# Recognizing a Strand and a Helix on a Pcc1-like Subunit

The target is the Pcc1-like subunit of the KEOPS complex from Methanobacteriaceae; KEOPS takes part in a widely conserved modification of tRNA. The site poses a mixed chemical problem. A strand offers backbone groups for pairing and side chains that are partly acidic, partly nonpolar. Beside it runs a helix with a greasy stripe interrupted by polar and positively charged residues, and a lysine-rich loop borders both. A binder must satisfy the backbone, cover the grease and respect the charges at once.

Target sequence: MKTLKKPLREVETQLEIEFDSEKEAEIVFSAIHPEISDSPSERTITEINCENKTLTIDIKAQDSASMRAAINSYLRWVILSQQVLELNK

Starting binder sequence: MKNYLVETIPPEHNGIYLEIGLDKNGTVIIYLAFGNKVKEKTFKVKSLEEFKDLVLEEFDKMVEIAEEAA

The predicted pose of the binder on its target:
Amino acid sequence: MKTLKKPLREVETQLEIEFDSEKEAEIVFSAIHPEISDSPSERTITEINCENKTLTIDIKAQDSASMRAAINSYLRWVILSQQVLELNK
Amino acid sequence: MKNYLVETIPPEHNGIYLEIGLDKNGTVIIYLAFGNKVKEKTFKVKSLEEFKDLVLEEFDKMVEIAEEAA
Repeated sequence: MKTLKKPLREVETQLEIEFDSEKEAEIVFSAIHPEISDSPSERTITEINCENKTLTIDIKAQDSASMRAAINSYLRWVILSQQVLELNK
Repeated sequence: MKNYLVETIPPEHNGIYLEIGLDKNGTVIIYLAFGNKVKEKTFKVKSLEEFKDLVLEEFDKMVEIAEEAA
């Protein structure tokens, strides 16, 4: 059997992560914002914002593979930043 | 959590819109829009590591569904 498969063209993802406090959110934002801003990609466009206790990451990617890689990378940075916070408590 | 809701959903092609929220209690809400369809799933996680694994797993499932439906 042969199936025609359409390639994915536009993938948009918004991640919203609520922390326990504004300070935690701001610390994580400050840690990852430069990494995202200093590493522009031709296949993805990313905006990161922090308001109150919530970190928001808006990602637009040209295909699903690029989106998956972006999600994985950004969340690994968030996790690392949180782990550093936990060590200092 | 509603910045890109429904009104910005692309045509029925292979476009995907995903909105994922994690609250401080570990509740995850995933909104998925593909074509004219919107689905919502709710999960519970105990850590950001679990959140990351969940998001990637659900993204992979969504891509599979979108590619099969195309």

All structures and binding outcomes described here are computed predictions; none has been measured.

The 70-residue starting binder lays its first strand, Ile16 to Leu22, along target residues Glu10 to Glu18, with backbone hydrogen bonds between the two chains. Its helix places Leu48, Phe51, Lys52, Val55, Leu56, Phe59 and Val63 against the target's helix, mainly between Ser64 and Gln82, while Asp60 forms a salt bridge with target Arg68. At the binder's C-terminus, Ala70 rests on target Lys6. This design is the first baseline.

## 1. Asn14→Asp

Asn14 sits in the loop just before the binder's first strand, where it lightly brushes target residues from Lys6 to Glu10. The mutation replaces its neutral amide with a negatively charged carboxylate.

Predicted target affinity versus the baseline: similar. The baseline stays as it is. Asp14 grazes only Arg9 and Glu10 in the model. These are residues of opposite charge, so attraction to one may be offset by repulsion from the other.

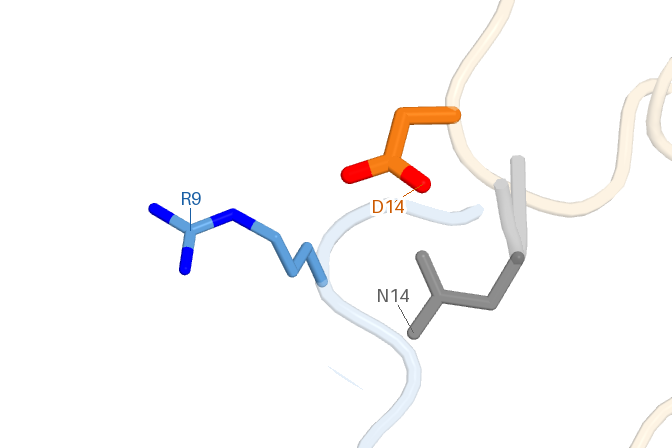
Close-up of Asn14→Asp near target Arg9, with the old binder laid onto the new pose; the old side chain is gray, the new one orange and the target blue. Only one of the repeated predictions is pictured each time, with dashes for its possible hydrogen bonds; the text goes by what most predictions agree on, which may be fewer bonds.

## 2. Met1→Phe

Met1 is the first residue of the binder, in a flexible loop, and makes only glancing contact with target Glu16. The mutation exchanges a flexible nonpolar side chain for an aromatic one.

For the Met1→Phe variant, the predicted binding affinity holds steady, and the baseline is retained. Phe1 has no lasting contact with the target. An aromatic ring probably gains little here because the neighboring target residue is an acid rather than a nonpolar surface.

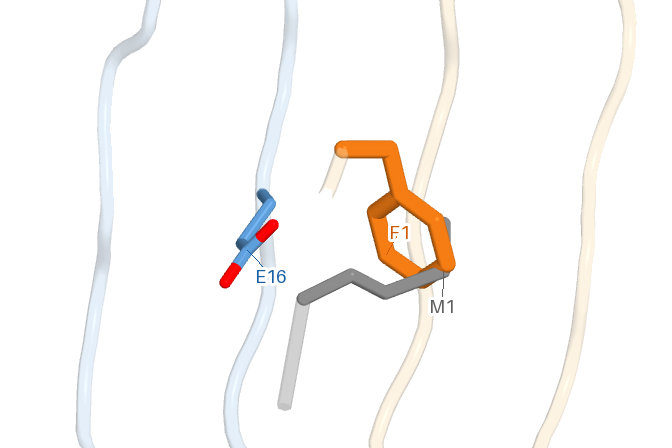
Close-up of Met1→Phe near target Glu16, with the old binder laid onto the new pose.

## 3. Ile20→Arg

Ile20 lies in the middle of the binder's first strand. Its backbone hydrogen-bonds with target Gln14 and Glu16, and its side chain lies against target Leu15. The mutation puts a long, positively charged side chain in place of a compact nonpolar one.

In the Ile20→Arg variant, recognition of the target is predicted to be poorer than in the baseline, which is kept. Arg20 retains backbone pairing with Glu16 only. Elsewhere, binder Ile16 loses a backbone hydrogen bond with Glu10 and its packing against Val11, and binder Leu18 loses its pairing with Glu12. Binder Leu48 gains contact with Ile17. The likely reason is that a charged side chain is a poor substitute for a nonpolar one beside Leu15, even with acidic target residues nearby.

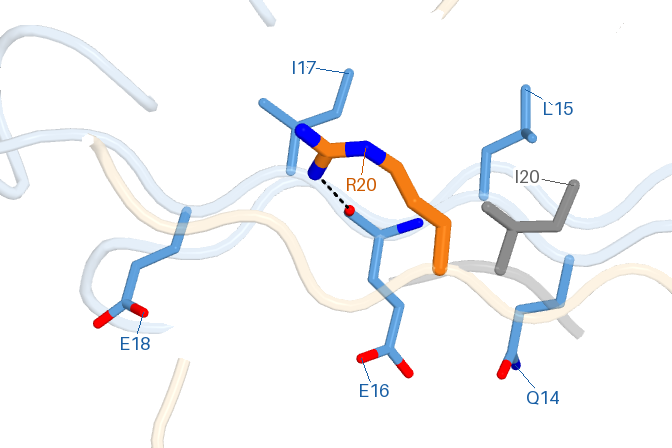
Close-up of Ile20→Arg beside target residues Gln14, Leu15, Glu16, Ile17 and Glu18.

## 4. Glu19→Asn

Glu19 is in the same binder strand and only skims target Gln14. The mutation removes its negative charge and shortens the side chain, leaving an amide.

Entry Glu19→Asn, predicted effect: neutral for binding. The baseline is unchanged. Asn19 forms a hydrogen bond to Gln14, which suits the pairing of two polar amide side chains. The extra bond brings no predicted gain, perhaps because both groups could otherwise bond with water.

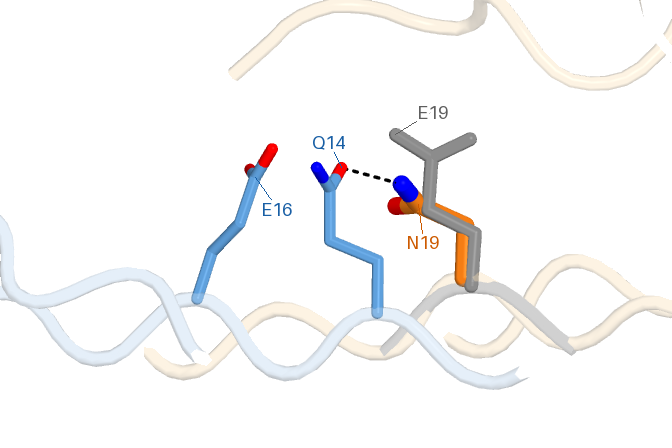
Close-up of Glu19→Asn beside target residues Gln14 and Glu16.

## 5. Leu48→Thr

Leu48 stands near the start of the binder's helix and packs against target Ile79 and Gln82. The mutation brings in a smaller side chain that carries a hydroxyl group.

Predicted target affinity versus the baseline: similar. The baseline remains in place. Thr48 still packs against Ile79 and now hydrogen-bonds to Gln82. The target pairs a nonpolar residue with a polar one here, so the new polar contact may make up for the lost nonpolar bulk.

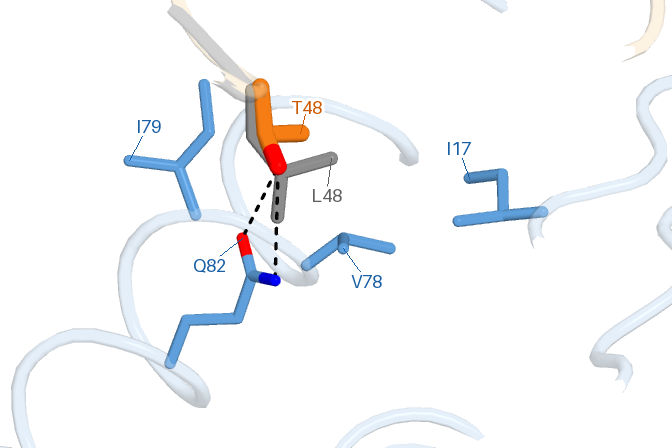
Close-up of Leu48→Thr beside target residues Ile17, Val78, Ile79 and Gln82.

## 6. Val55→Trp

Val55 is midway along the binder's helix, facing the target's helix, where it packs against Ile71. The mutation replaces a small nonpolar side chain with the largest aromatic one.

For the Val55→Trp variant, the predicted binding affinity declines sharply, so the baseline carries on. Trp55 still contacts Ile71, but binder Leu56 no longer does, and binder Ile16 loses its packing against Val11. Binder Phe51 picks up Leu15. Both side chains are nonpolar, so size is the likelier problem: tryptophan probably needs more room than this spot gives.

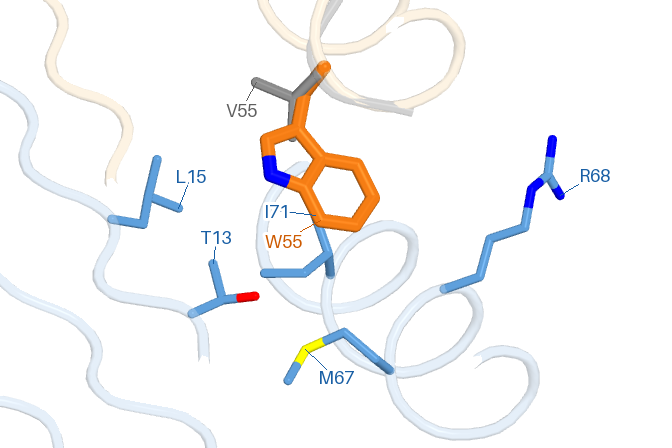
Close-up of Val55→Trp beside target residues Thr13, Leu15, Met67, Arg68 and Ile71.

## 7. Tyr4→Leu

Tyr4 belongs to the binder's N-terminal loop and only lightly meets target Gln14. The mutation removes both the aromatic ring and its hydroxyl.

In the Tyr4→Leu variant, recognition of the target is predicted to equal that of the baseline, which stands. Leu4 has no lasting contact with the target. The old contact was slight, so there was probably little to lose.

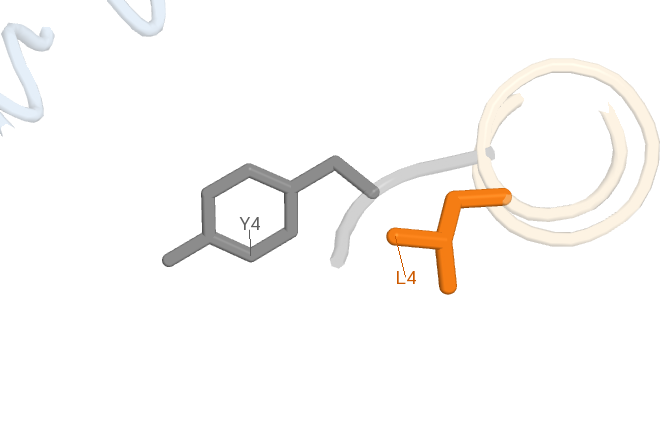
Close-up of Tyr4→Leu, with the old binder laid onto the new pose and no target residue near enough to be drawn.

## 8. Lys52→Leu, Val55→Trp and Ala70→Asp

This candidate carries three mutations. In the baseline, Lys52 hydrogen-bonds to target Asn72 and lies along Leu75, Arg76 and Ile79; Val55 packs against Ile71; and Ala70 rests on Lys6.

Entry Lys52→Leu, Val55→Trp, Ala70→Asp, predicted effect: strongly unfavorable for binding. The baseline is kept. Leu52 holds Leu75 and Arg76 but loses the hydrogen bond and Ile79. Trp55 still meets Ile71, and Asp70 merely grazes Lys6. The binder shifts on the target, and Ile16 loses its backbone pairing with Glu10 and Glu12 along with its packing against Val11. Binder Glu67 gains Pro7. Val55→Trp alone is also predicted to be much worse, so its bulk probably contributes; the shares of the other two mutations cannot be separated.

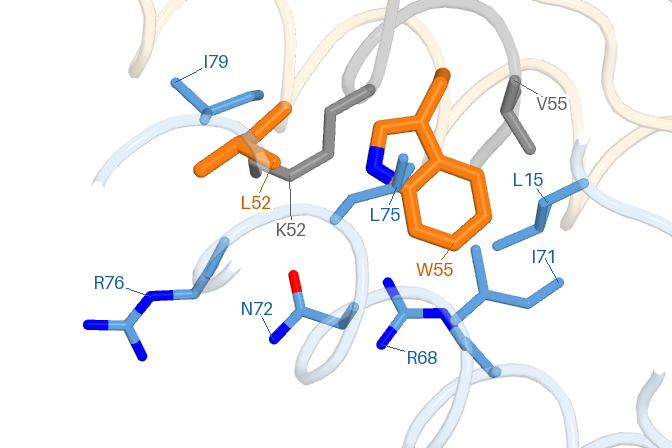
Close-up of Lys52→Leu and Val55→Trp beside target residues including Leu15, Arg68, Ile71, Asn72, Leu75, Arg76 and Ile79.

## 9. Tyr17→Thr

Tyr17 is in the binder's first strand, its side chain lying against target Glu12. The mutation trades a large aromatic residue for a small one, keeping a hydroxyl.

Predicted target affinity versus the baseline: similar. The baseline does not change. Thr17 just touches Glu12. An aromatic ring probably gains little against a charged, water-loving acid, so trimming it costs little.

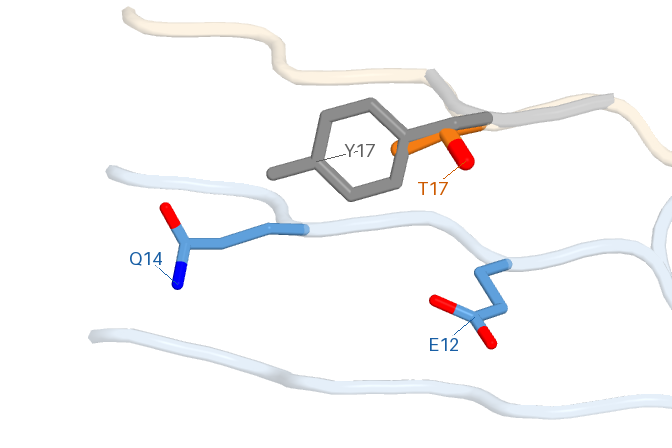
Close-up of Tyr17→Thr beside target residues Glu12 and Gln14.

## 10. Asn14→Asp, Ile16→Leu and Ala70→Gln

Three mutations come together here. Asn14 brushes target residues from Lys6 to Glu10. Ile16, at the start of the binder's strand, packs against Leu8 and Val11 and pairs through its backbone with Glu10 and Glu12. Ala70 rests on Lys6.

For this triple variant, the predicted binding affinity improves, and it becomes the new baseline. Leu16 keeps every contact of Ile16, while Asp14 only skims Leu8. Gln70 still packs against Lys6 and adds a side-chain hydrogen bond to that residue's backbone. Binder Glu68 gains contact with Lys5. Asn14→Asp alone is predicted to be neutral, so the gain probably depends on one or both of the other mutations; the new hydrogen bond is a plausible contributor, not a proven one.

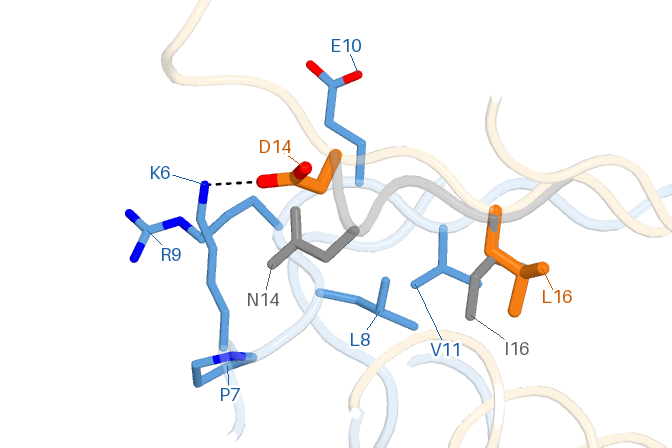
Close-up of Ile16→Leu and Asn14→Asp beside target residues Lys6, Pro7, Leu8, Arg9, Glu10 and Val11.

## 11. Phe59→Lys

Phe59 sits on the face of the binder's helix that meets the target, covering Val11, Ser64, Met67, Arg68 and Ile71. The mutation replaces its aromatic ring with a flexible, positively charged chain.

In the Phe59→Lys variant, recognition of the target is predicted to be far poorer than in the baseline, which is retained. The model no longer settles on a reliable binding arrangement, so no new contacts can be read from it. Lysine likely fails here because it sets a charge against nonpolar Val11, Met67 and Ile71, close to the like charge of Arg68.

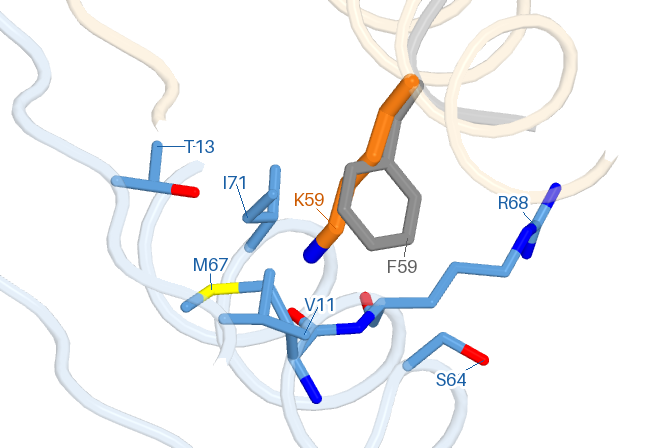
Close-up of Phe59→Lys, laid onto the earlier design's pose, beside target residues Val11, Thr13, Ser64, Met67, Arg68 and Ile71.

## 12. Asp14→Asn, Glu49→Arg and Glu68→Asp

This candidate returns position 14 to asparagine and alters two acids on the binder's helix. In the baseline, Asp14 skims Leu8, Glu49 packs against Ile79, and Glu68 forms a salt bridge with Lys5.

Entry Asp14→Asn, Glu49→Arg, Glu68→Asp, predicted effect: neutral for binding. The baseline stays. Asn14 grazes Leu8 and Arg9, Arg49 only skims Ile79 and Gln83, and Asp68 preserves the salt bridge. Glutamate and aspartate carry the same charge, which fits the surviving contact with Lys5, though opposing effects among the three mutations could be hidden.

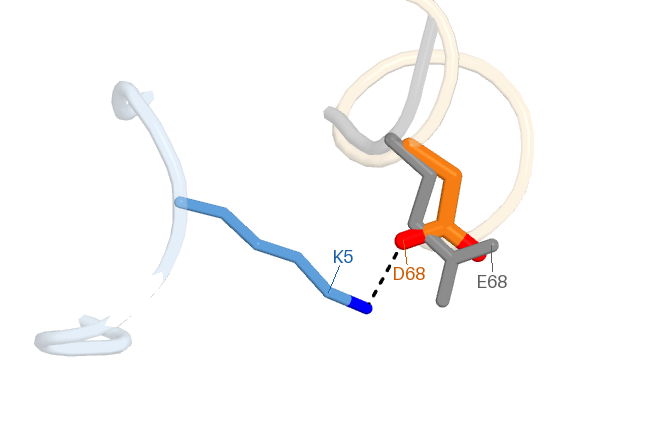
Close-up of Glu68→Asp beside target Lys5.

## 13. Leu32→Met

Leu32 lies in the binder's second strand and does not touch the target. The mutation swaps one nonpolar side chain for another that is more flexible.

Predicted target affinity versus the baseline: higher. This variant becomes the new baseline. Met32 does not reach the target either, and binder Glu68 loses its packing against Lys5. The contacts therefore do not explain the gain; an effect within the binder is possible but not shown.

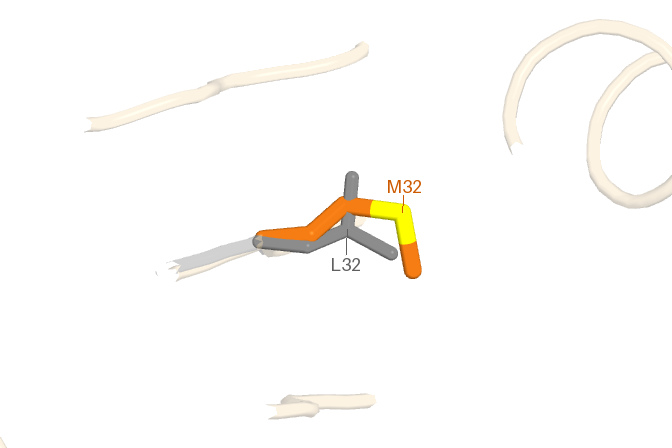
Close-up of Leu32→Met, with no target residue near enough to be drawn.

## 14. Glu12→Asp, Met32→Leu and Phe43→Tyr

Three positions change, none of them touching the target: Glu12 in a loop, Met32 in the second strand, which reverts to leucine, and Phe43 in the third strand.

For this triple variant, the predicted binding affinity declines, and the baseline is kept. None of the new residues meets the target. Binder Lys52 gains a hydrogen bond to Asn72 and binder Glu67 gains contact with Lys5, so the contacts do not account for the loss. Reverting Met32 may contribute, but the other two mutations could as well.

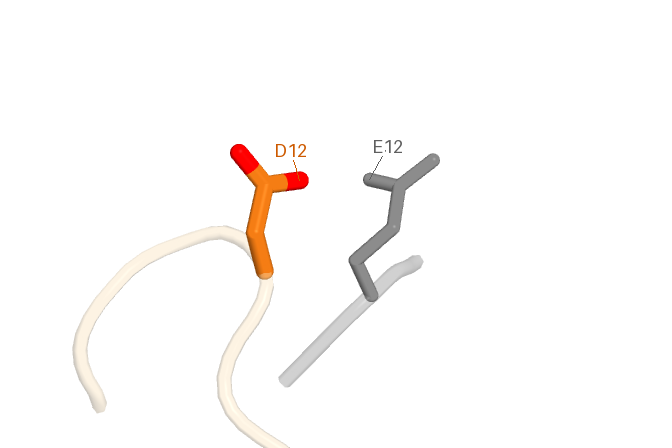
Close-up of Glu12→Asp, with no target residue near enough to be drawn.

## 15. Leu48→Met

Leu48 again packs against target Ile79 and Gln82. The mutation keeps the position nonpolar while making the side chain more flexible.

In the Leu48→Met variant, recognition of the target is predicted to match that of the baseline, which holds. Met48 keeps both contacts and adds Val78. The two side chains are similar in size and polarity, which probably explains the small difference.

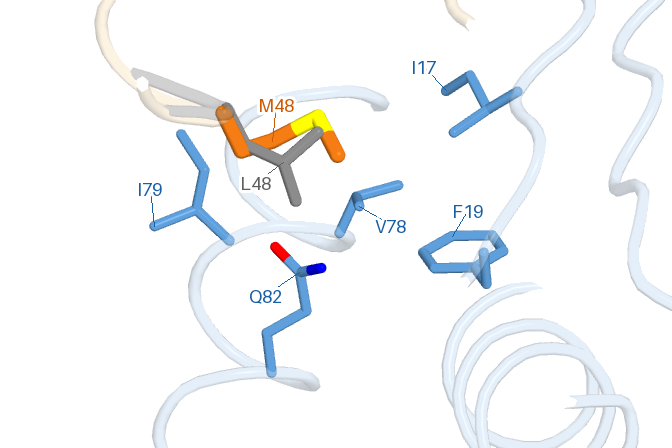
Close-up of Leu48→Met beside target residues Ile17, Phe19, Val78, Ile79 and Gln82.

## 16. Ala66→Gln

Ala66 is near the end of the binder's helix, its small side chain against target Leu8. The mutation introduces a longer, polar amide.

Entry Ala66→Gln, predicted effect: unfavorable for binding. The baseline remains. Gln66 loses contact with the target, binder Glu67 also leaves Leu8, and Gln70 loses its hydrogen bond to the backbone of Lys6. A larger polar group probably suits nonpolar Leu8 less well than alanine does.

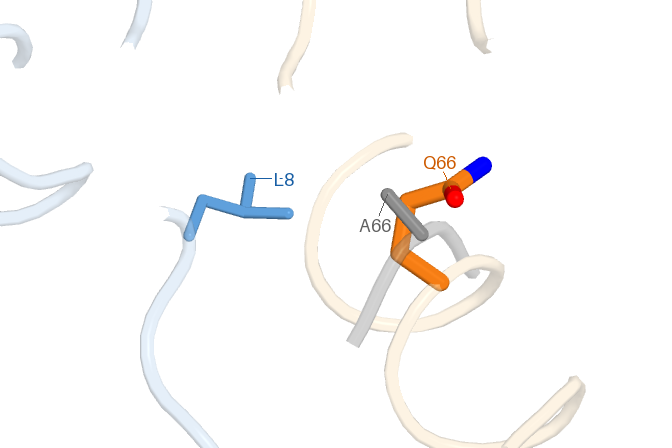
Close-up of Ala66→Gln beside target Leu8.

## The resulting design

The best candidate overall is the one reached with Leu32→Met. It differs from the starting binder by Asn14→Asp, Ile16→Leu, Leu32→Met and Ala70→Gln, and is predicted to bind better than that start.

Final binder sequence: MKNYLVETIPPEHDGLYLEIGLDKNGTVIIYMAFGNKVKEKTFKVKSLEEFKDLVLEEFDKMVEIAEEAQ

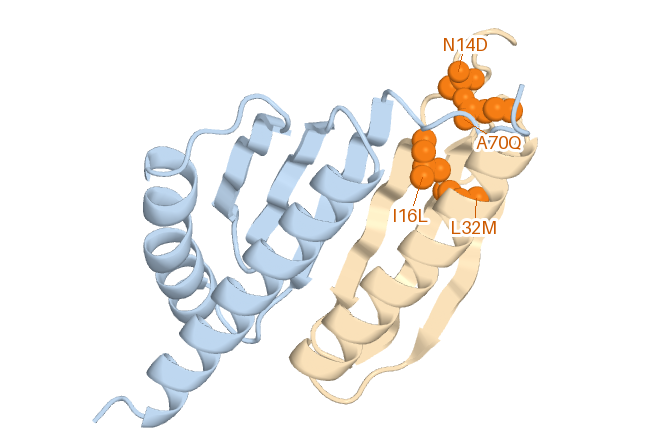
The whole final complex, with the target in pale blue, the binder in pale orange and the side chains that differ from the start as orange spheres.

## What this target wants from a binder

The predictions favor a binder strand that pairs through its backbone with target residues Glu10 to Glu18. Within it, position 20 calls for a nonpolar side chain against Leu15, and arginine is best avoided. Position 16 accepts leucine or isoleucine with the same contacts, though leucine's own effect is untested. Positions 17 and 19, facing Glu12 and Gln14, appear tolerant.

On the binder's helix, position 59 carries a large nonpolar contact with Val11, Met67 and Ile71: phenylalanine serves, lysine does not. Position 55 favors compact valine over tryptophan. Position 66 favors small alanine beside Leu8 over glutamine. Position 48 is more forgiving, as leucine, methionine and threonine are predicted to perform alike near Ile79 and Gln82. Leu56 and the salt bridge from Asp60 to Arg68 persist in the final model, but neither position is varied here.

Near the lysine-rich loop, an acid at position 68 can meet Lys5, and glutamine at position 70 can reach the backbone of Lys6. Both suggestions rest on combined mutations. Methionine at position 32 is favored without touching the target, a reminder that contacts alone do not explain every prediction. Above all, the models advise against placing charge on the greasy surface or excess bulk where the two helices meet.